Nanobody variants against the toxin RelE

Target, the addiction module toxin RelE from Alphaproteobacteria: MRRVVWTAEAIANLDSIFTYVAGFNAPAAARLAQRLQTAANSLVEHPERGRAASRGLRELATIHPYLIRYRFSDEAVVILRIRHGAQRPD

Starting nanobody, numbered sequentially along its chain: EVQLVESGGGLVQPGGSLTLSCAASGSTFSLYRMAWYRQAPGKKRELVAGINVLGSTNYMDSVKGRFTISRDNAKNSVYLQMNSLRAEDTAVYYCAAGFLSSPVRSYWGQGTLVTVSS

Co-folded model of the target and the binder:
């Protein structure tokens, strides 16, 4: 019964990515945002597959150059942040 | 993809109240802006109330103070509480969803009829 929960910060991150790309290519922005959503939601299955990050967190890097930072339990996968890999971690 | 199903419409007297519900299919409901639109016969469809992905709301002027939009992401649902109903509120009410800050709401329900008549 594991579900995926998006924090307000993760939603805002995704929306910022969408808005930035949409400024020059709205269809591409929609596709990218959907790919990121799908990748994050796939973590309901095998959430341990992301690489270890600091303090018990994990990162999924399947949609280059974006990193999806998350944590998980038996009950939920919590999507904490989405960042561009070239930017400083928060 | 999001599928939307409205319910809760019906016949109500002026001054009455009604709660509309919109159930969404999909585990990503929290990434969609939601809105209620209405369309009376022979009139253009109009935005009634909206709620964004972070829960901020907006309303058309004629319904402010009478209608309240809300969302429950755990139940994949959005609601419209309609109080102090008037004959002018008679319309088919539609639930709509747009992905993030996209200017287009691409997903629509089939509508639920609200009739306000004495």
């Amino acid at each position: 019964m594991r579900r995926v929960v998006w924090t307000a910060e993760a939603i805002a991150n995704l929306d910022s990515i969408f808005t930035y790309v949409a400024g020059f290519n709205a269809p591409a922005a929609a596709r990218l945002a959907q790919r990121l959503q799908t990748a994050a939601n796939s973590l309901v299955e095998h959430p341990e597959r992301g690489r270890a990050a600091s303090r018990g967190l994990r990162e999924l890097a399947t949609i280059h150059p974006y990193l999806i930072r998350y944590r998980f339990s038996d009950e939920a996968v919590v999507i904490l942040r989405i960042r561009h890999g070239a930017q400083r971690p928060d | 993809e999001v599928q939307l199903v409205e319910s809760g419409g019906g016949l109500v007297q002026p001054g009455g109240s009604l709660t509309l519900s919109c159930a969404a299919s999909g585990s990503t409901f929290s990434l969609y802006r939601m809105a209620w639109y209405r369309q009376a016969p022979g009139k253009k469809r109009e935005l009634v109330a909206g709620i964004n992905v972070l829960g901020s709301t907006n309303y058309m002027d004629s319904v402010k103070g009478r209608f309240t939009i809300s969302r429950d992401n755990a139940k994949n649902s959005v609601y419209l509480q309609m109080n102090s109903l008037r004959a002018e509120d008679t319309a088919v009410y539609y639930c709509a969803a747009g992905f993030l800050s996209s200017p287009v709401r691409s997903y629509w329900g089939q509508g639920t009829l609200v009739t306000v008549s004495s």

All structures here were predicted, and every verdict on binding was computed from them rather than measured.

The first round combined V53I with F99N, and the calculation strongly disfavored the pair. In the starting nanobody, Val53 of CDR2 lay against target Ile11, and Phe99 of CDR3 covered target Ala33 and Gln34. The variant could not be placed reliably. Trading a broad ring for a small amide may have removed needed packing, though the bulkier Ile53 could share the blame.

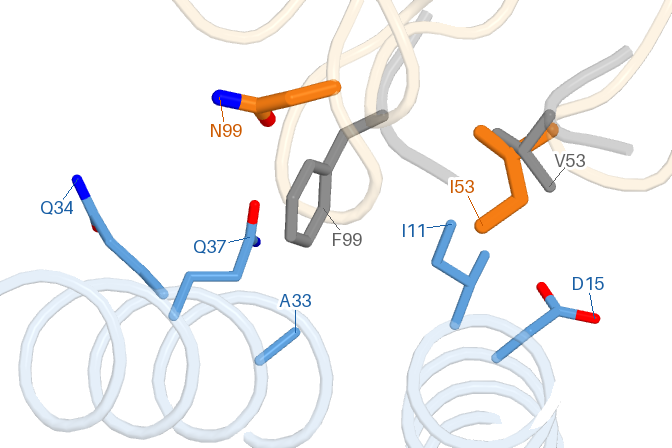
V53I and F99N near target Ile11, Ala33 and Gln34, with old side chains gray, new ones orange and target residues blue. The close-ups each come from a single predicted structure, whose polar contacts are dashed; the text follows the consensus of the predictions, so the two can differ.

Round two paired T28N with F99N, and the predicted effect was strongly negative. Thr28 in CDR1 had hydrogen-bonded to target Gln37, so both mutations altered residues facing the same stretch of helix. No dependable binding geometry emerged to show which contacts survived.

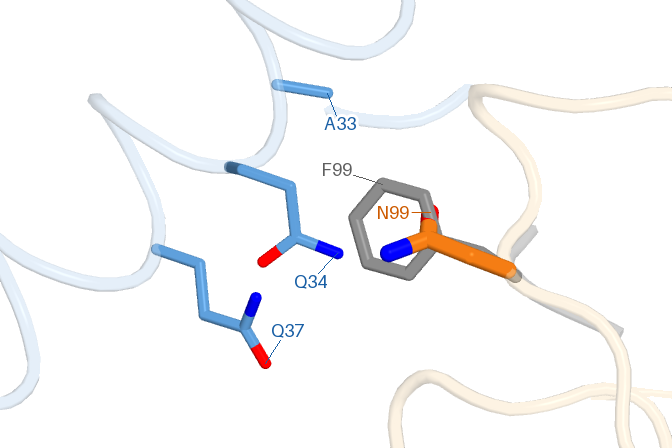
F99N near target Ala33, Gln34 and Gln37, with the variant overlaid on the earlier pose.

F99L, tried alone in round three, was heavily disfavored. Leucine is still hydrophobic, yet the nanobody's position became uncertain. This suggests that the surface at target Ala33 and Gln34 suits a flat aromatic ring better than a shorter, branched side chain.

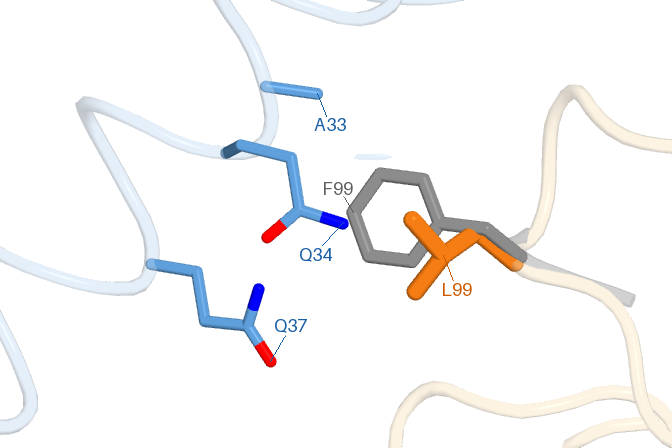
F99L superimposed on the earlier pose beside target Ala33, Gln34 and Gln37.

Round four isolated T28N, with a negative predicted effect. Asparagine can form hydrogen bonds, but its polar atoms sit farther out than the threonine hydroxyl that met target Gln37. A geometric mismatch is plausible, although the model was too uncertain to show one. The starting sequence remained the working design.

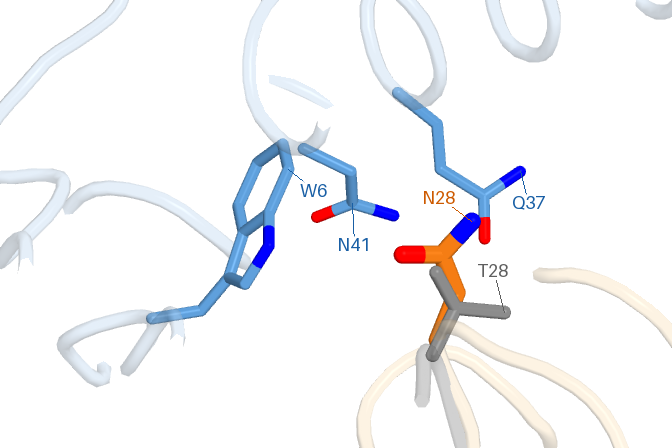
T28N overlaid on the earlier pose, with target Trp6, Gln37 and Asn41.

Round five introduced S30V and N58K, which the calculation strongly favored. Ser30 in CDR1 had only grazed target Trp6 and Ile11, whereas Val30 packed against both, and the nanobody's Phe99 gained contact with target Phe18. Position 58 in CDR2 made no lasting target contact as either asparagine or lysine. Covering a hydrophobic patch with valine is therefore the likelier explanation, though the mutations were not tested separately. Both entered the working design.

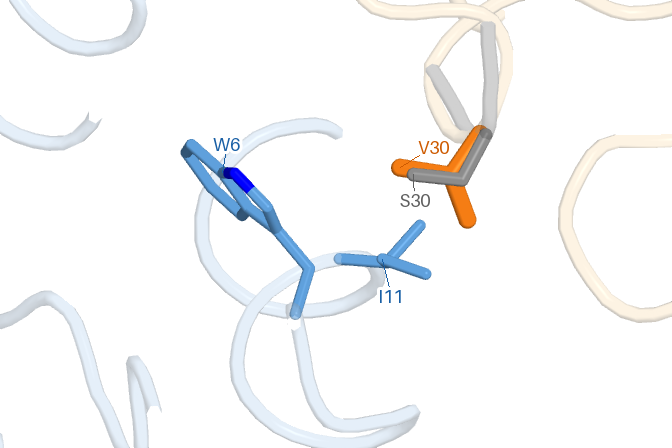
S30V beside target Trp6 and Ile11.

In round six, L31D had a large negative predicted effect. Leu31 in CDR1 had nestled among target Trp6, Ile11, Leu14 and Gln37, and the aspartate variant found no convincing placement. Burying a charge in such a nonpolar hollow would be expected to cost hydration while offering little packing in return.

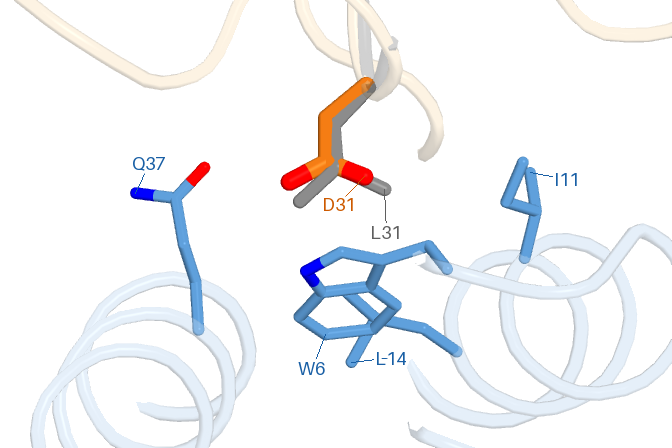
L31D set onto the earlier pose among target Trp6, Ile11, Leu14 and Gln37.

L31I and F99M came together in round seven and were strongly disfavored. Both preserved hydrophobicity, but one moved the branch point of the leucine facing target Trp6 and Ile11, and the other removed the ring that touched target Phe18, Ala33 and Gln34. The complex was poorly defined, so the importance of shape here was only an inference.

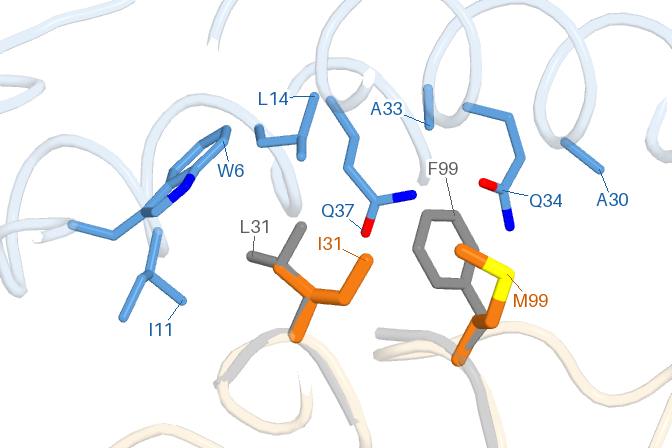
L31I and F99M overlaid on the earlier pose, near target Trp6, Ile11, Leu14, Ala33 and Gln34.

For Y32S with S101M, in round eight, the predicted effect was sharply negative. Tyr32 in CDR1 had merely brushed target Gln34 and Gln37, while Ser101 in CDR3 had bonded to target Asp15 through both backbone and side chain. Methionine has no hydroxyl to offer that carboxylate, a possible cause, but neither a reliable structure nor a single mutant was available to check it.

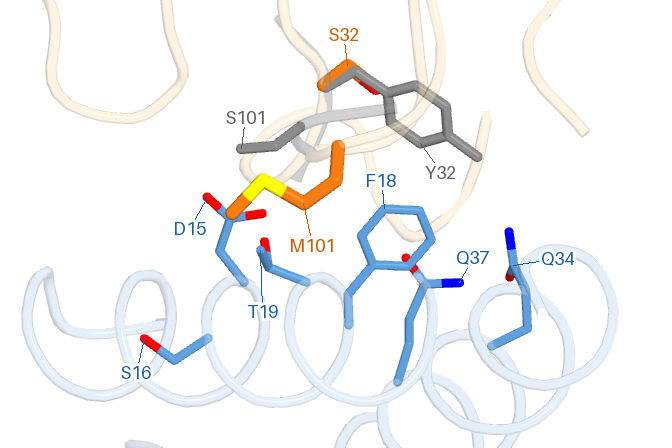
Y32S and S101M placed on the earlier pose, with target Asp15, Phe18, Gln34 and Gln37.

Round nine made L100A and S102M in CDR3, and the calculation disfavored them by a wide margin. Leu100 had rested on target Leu14, Asp15 and Phe18, with Ser102 also against that ring. The variant had no trustworthy pose. Alanine may have left a gap, methionine may have crowded the loop, or both.

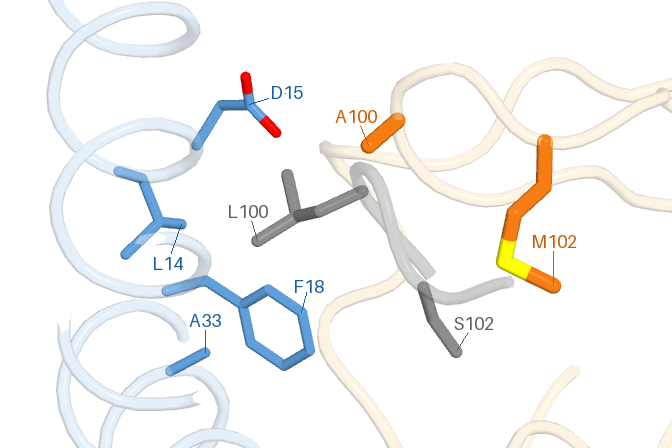
L100A and S102M near target Leu14, Asp15 and Phe18.

V30Y and S102F followed in round ten, with a strongly negative predicted effect. Large rings replaced compact residues at two contact points, Val30 against target Trp6 and Ile11, and Ser102 against target Phe18. Crowding at either could explain why no clear binding mode was found.

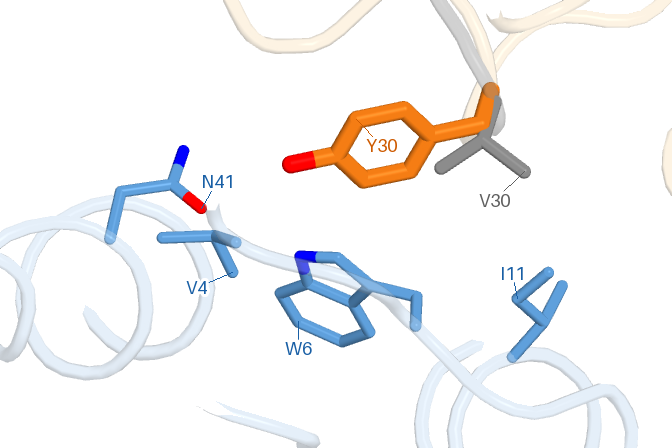
V30Y superimposed on the earlier pose beside target Trp6, Ile11 and Asn41.

Round eleven tested V30F alone, and it was heavily disfavored by the calculation. Phe30 still touched target Trp6 but no longer Ile11. Nearby, the nanobody's Thr28 lost the hydrogen bonds it made to target Gln37 and Asn41 in the working design, and its Leu31 came away from target Trp6. The ring seems to have been too large to fit without displacing CDR1.

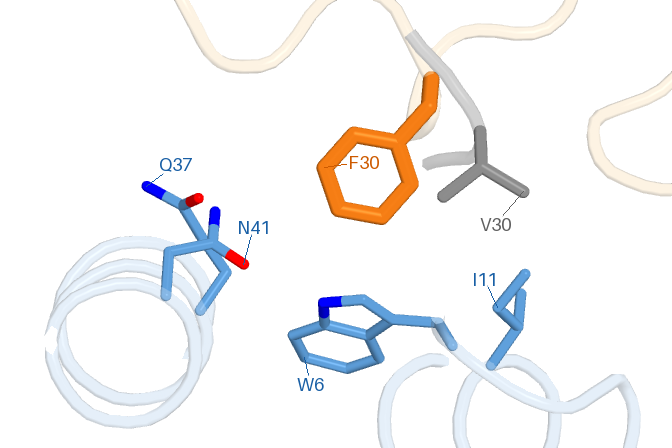
V30F with target Trp6, Ile11, Gln37 and Asn41.

The predicted effect of T28V in round twelve was large and negative. Valine kept threonine's packing against target Gln37 but could not hydrogen-bond to it or to Asn41, and the nanobody's Phe99 lost contact with target Gln34. Because threonine and valine are nearly the same shape, the comparison points to the hydroxyl as the important feature.

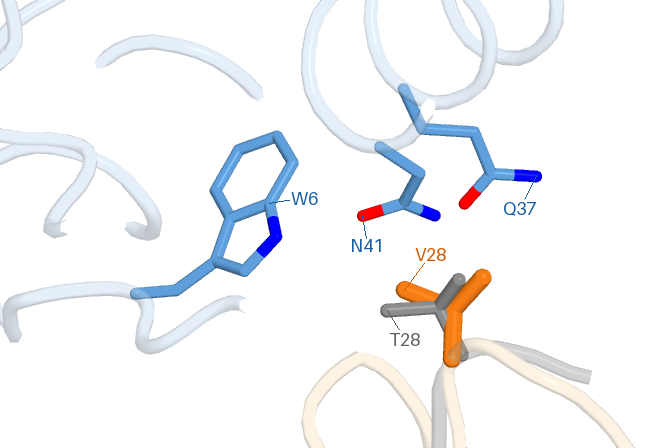
T28V beside target Trp6, Gln37 and Asn41.

Round thirteen brought F99Y, and the predicted effect was positive. Tyr99 stayed against target Ala33 and Gln34 and, while giving up the contact with Phe18, added hydrogen bonds to the Ala33 backbone and to Gln37. Its hydroxyl probably anchored a ring that already suited this helix. The mutation joined S30V and N58K in the working design.

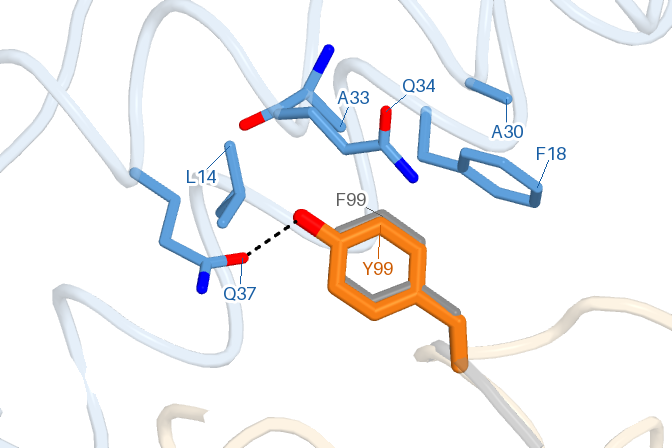
F99Y among target Phe18, Ala33, Gln34 and Gln37.

S102R, in round fourteen, was strongly disfavored. Arginine lay against target Phe18 just as serine had, so the contacts did not explain the result. Its length or charge may have been a liability.

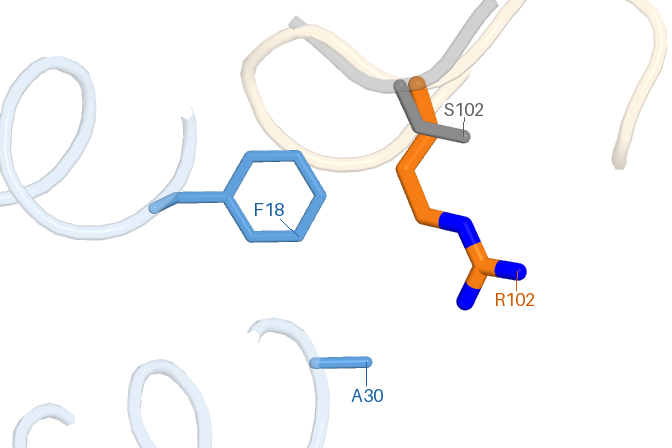
S102R near target Phe18 and Ala30.

In round fifteen, L31W gave a strongly negative predicted effect. Tryptophan retained leucine's packing partners and added a hydrogen bond to target Gln37, while the nanobody's Tyr99 reached target Phe18. However, Thr28 lost its bonds to target Gln37 and Asn41, and Val30 parted from target Trp6. As with V30F, extra bulk apparently unseated the neighboring CDR1 residues.

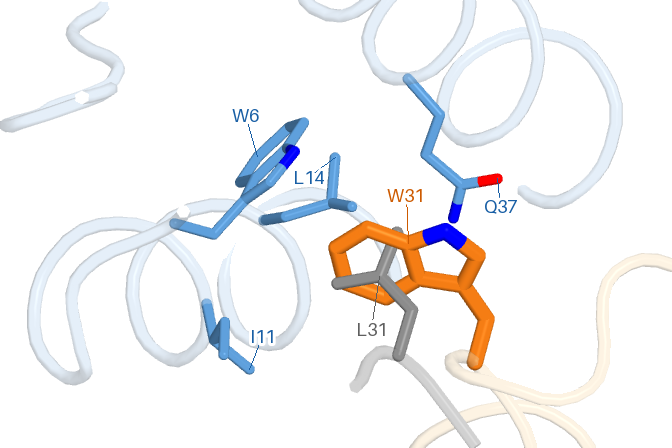
L31W among target Trp6, Ile11, Leu14 and Gln37.

Round sixteen examined L31I by itself, and the calculation disfavored it heavily. Ile31 held on to target Leu14 and Gln37 but lost Trp6 and Ile11. New hydrogen bonds, from the nanobody's Ser27 to target Gln37 and from its Tyr99 to the target Gln34 backbone, did not compensate. Leucine branches farther from the backbone, which likely lets it span the hollow better than its isomer.

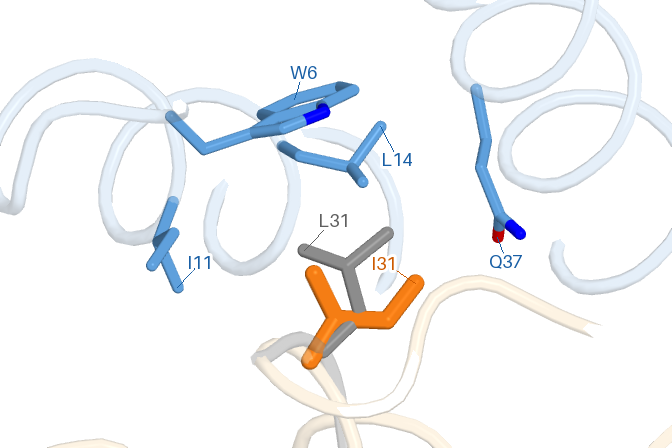
L31I with target Trp6, Ile11, Leu14 and Gln37.

Y99D and S101N were combined in round seventeen, with a large negative predicted effect. Aspartate removed the ring and hydroxyl that had engaged target Ala33, Gln34 and Gln37, and asparagine replaced the serine bonded to target Asp15. The variant could not be positioned with confidence, and either mutation could have been responsible.

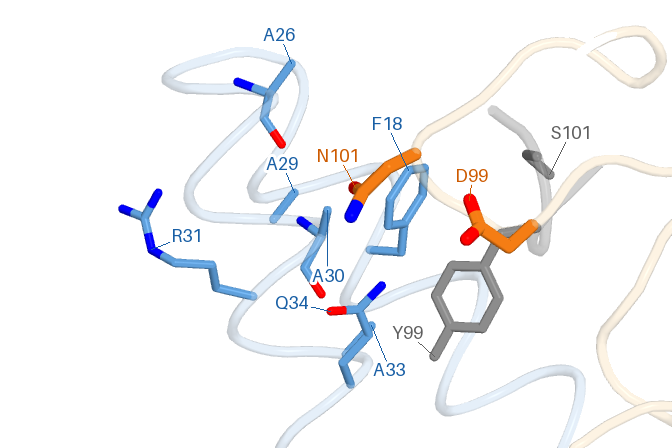
Y99D and S101N overlaid on the earlier pose, near target Phe18, Ala33 and Gln34.

The best design overall carried S30V, N58K and F99Y. It was strongly favored over the start by the calculation, and its interface was predicted with confidence.

Its sequence: EVQLVESGGGLVQPGGSLTLSCAASGSTFVLYRMAWYRQAPGKKRELVAGINVLGSTKYMDSVKGRFTISRDNAKNSVYLQMNSLRAEDTAVYYCAAGYLSSPVRSYWGQGTLVTVSS

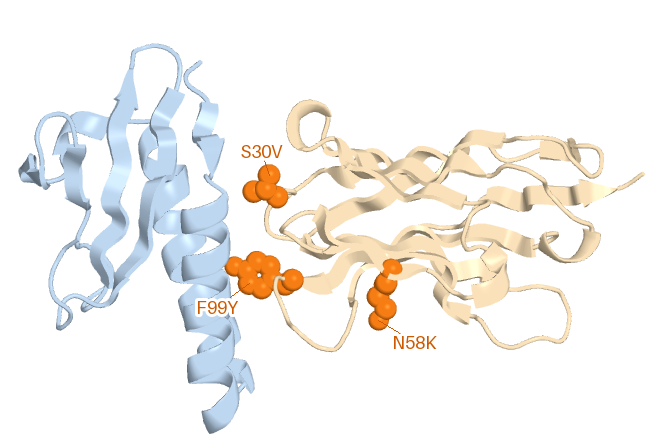
The whole final complex, with the target pale blue, the nanobody pale orange and the side chains changed by S30V, N58K and F99Y as orange spheres.

Against this target, the predictions favored a closely fitted CDR1: threonine at 28 to hydrogen-bond with target Gln37 and Asn41, a compact hydrophobic valine at 30 against target Trp6 and Ile11, and leucine at 31 between those two residues, Leu14 and Gln37. In CDR2, Val53 and Leu54 added packing on target Ile11 and Ala8, respectively, though neither was varied alone.

In CDR3, the calculation preferred an aromatic ring at 99, best of all tyrosine, which both packed and hydrogen-bonded along the target helix from Ala33 to Gln37. The best design also kept Leu100 against target Leu14, Asp15 and Phe18, Ser101 bonded to target Asp15, and a small Ser102 beside target Phe18, although the evidence at 100 and 101 came only from paired mutations. The predictions argued against large rings at 30 or 31, aspartate or altered branching at 31, loss of the hydroxyl at 28, loss of the ring at 99, and arginine at 102.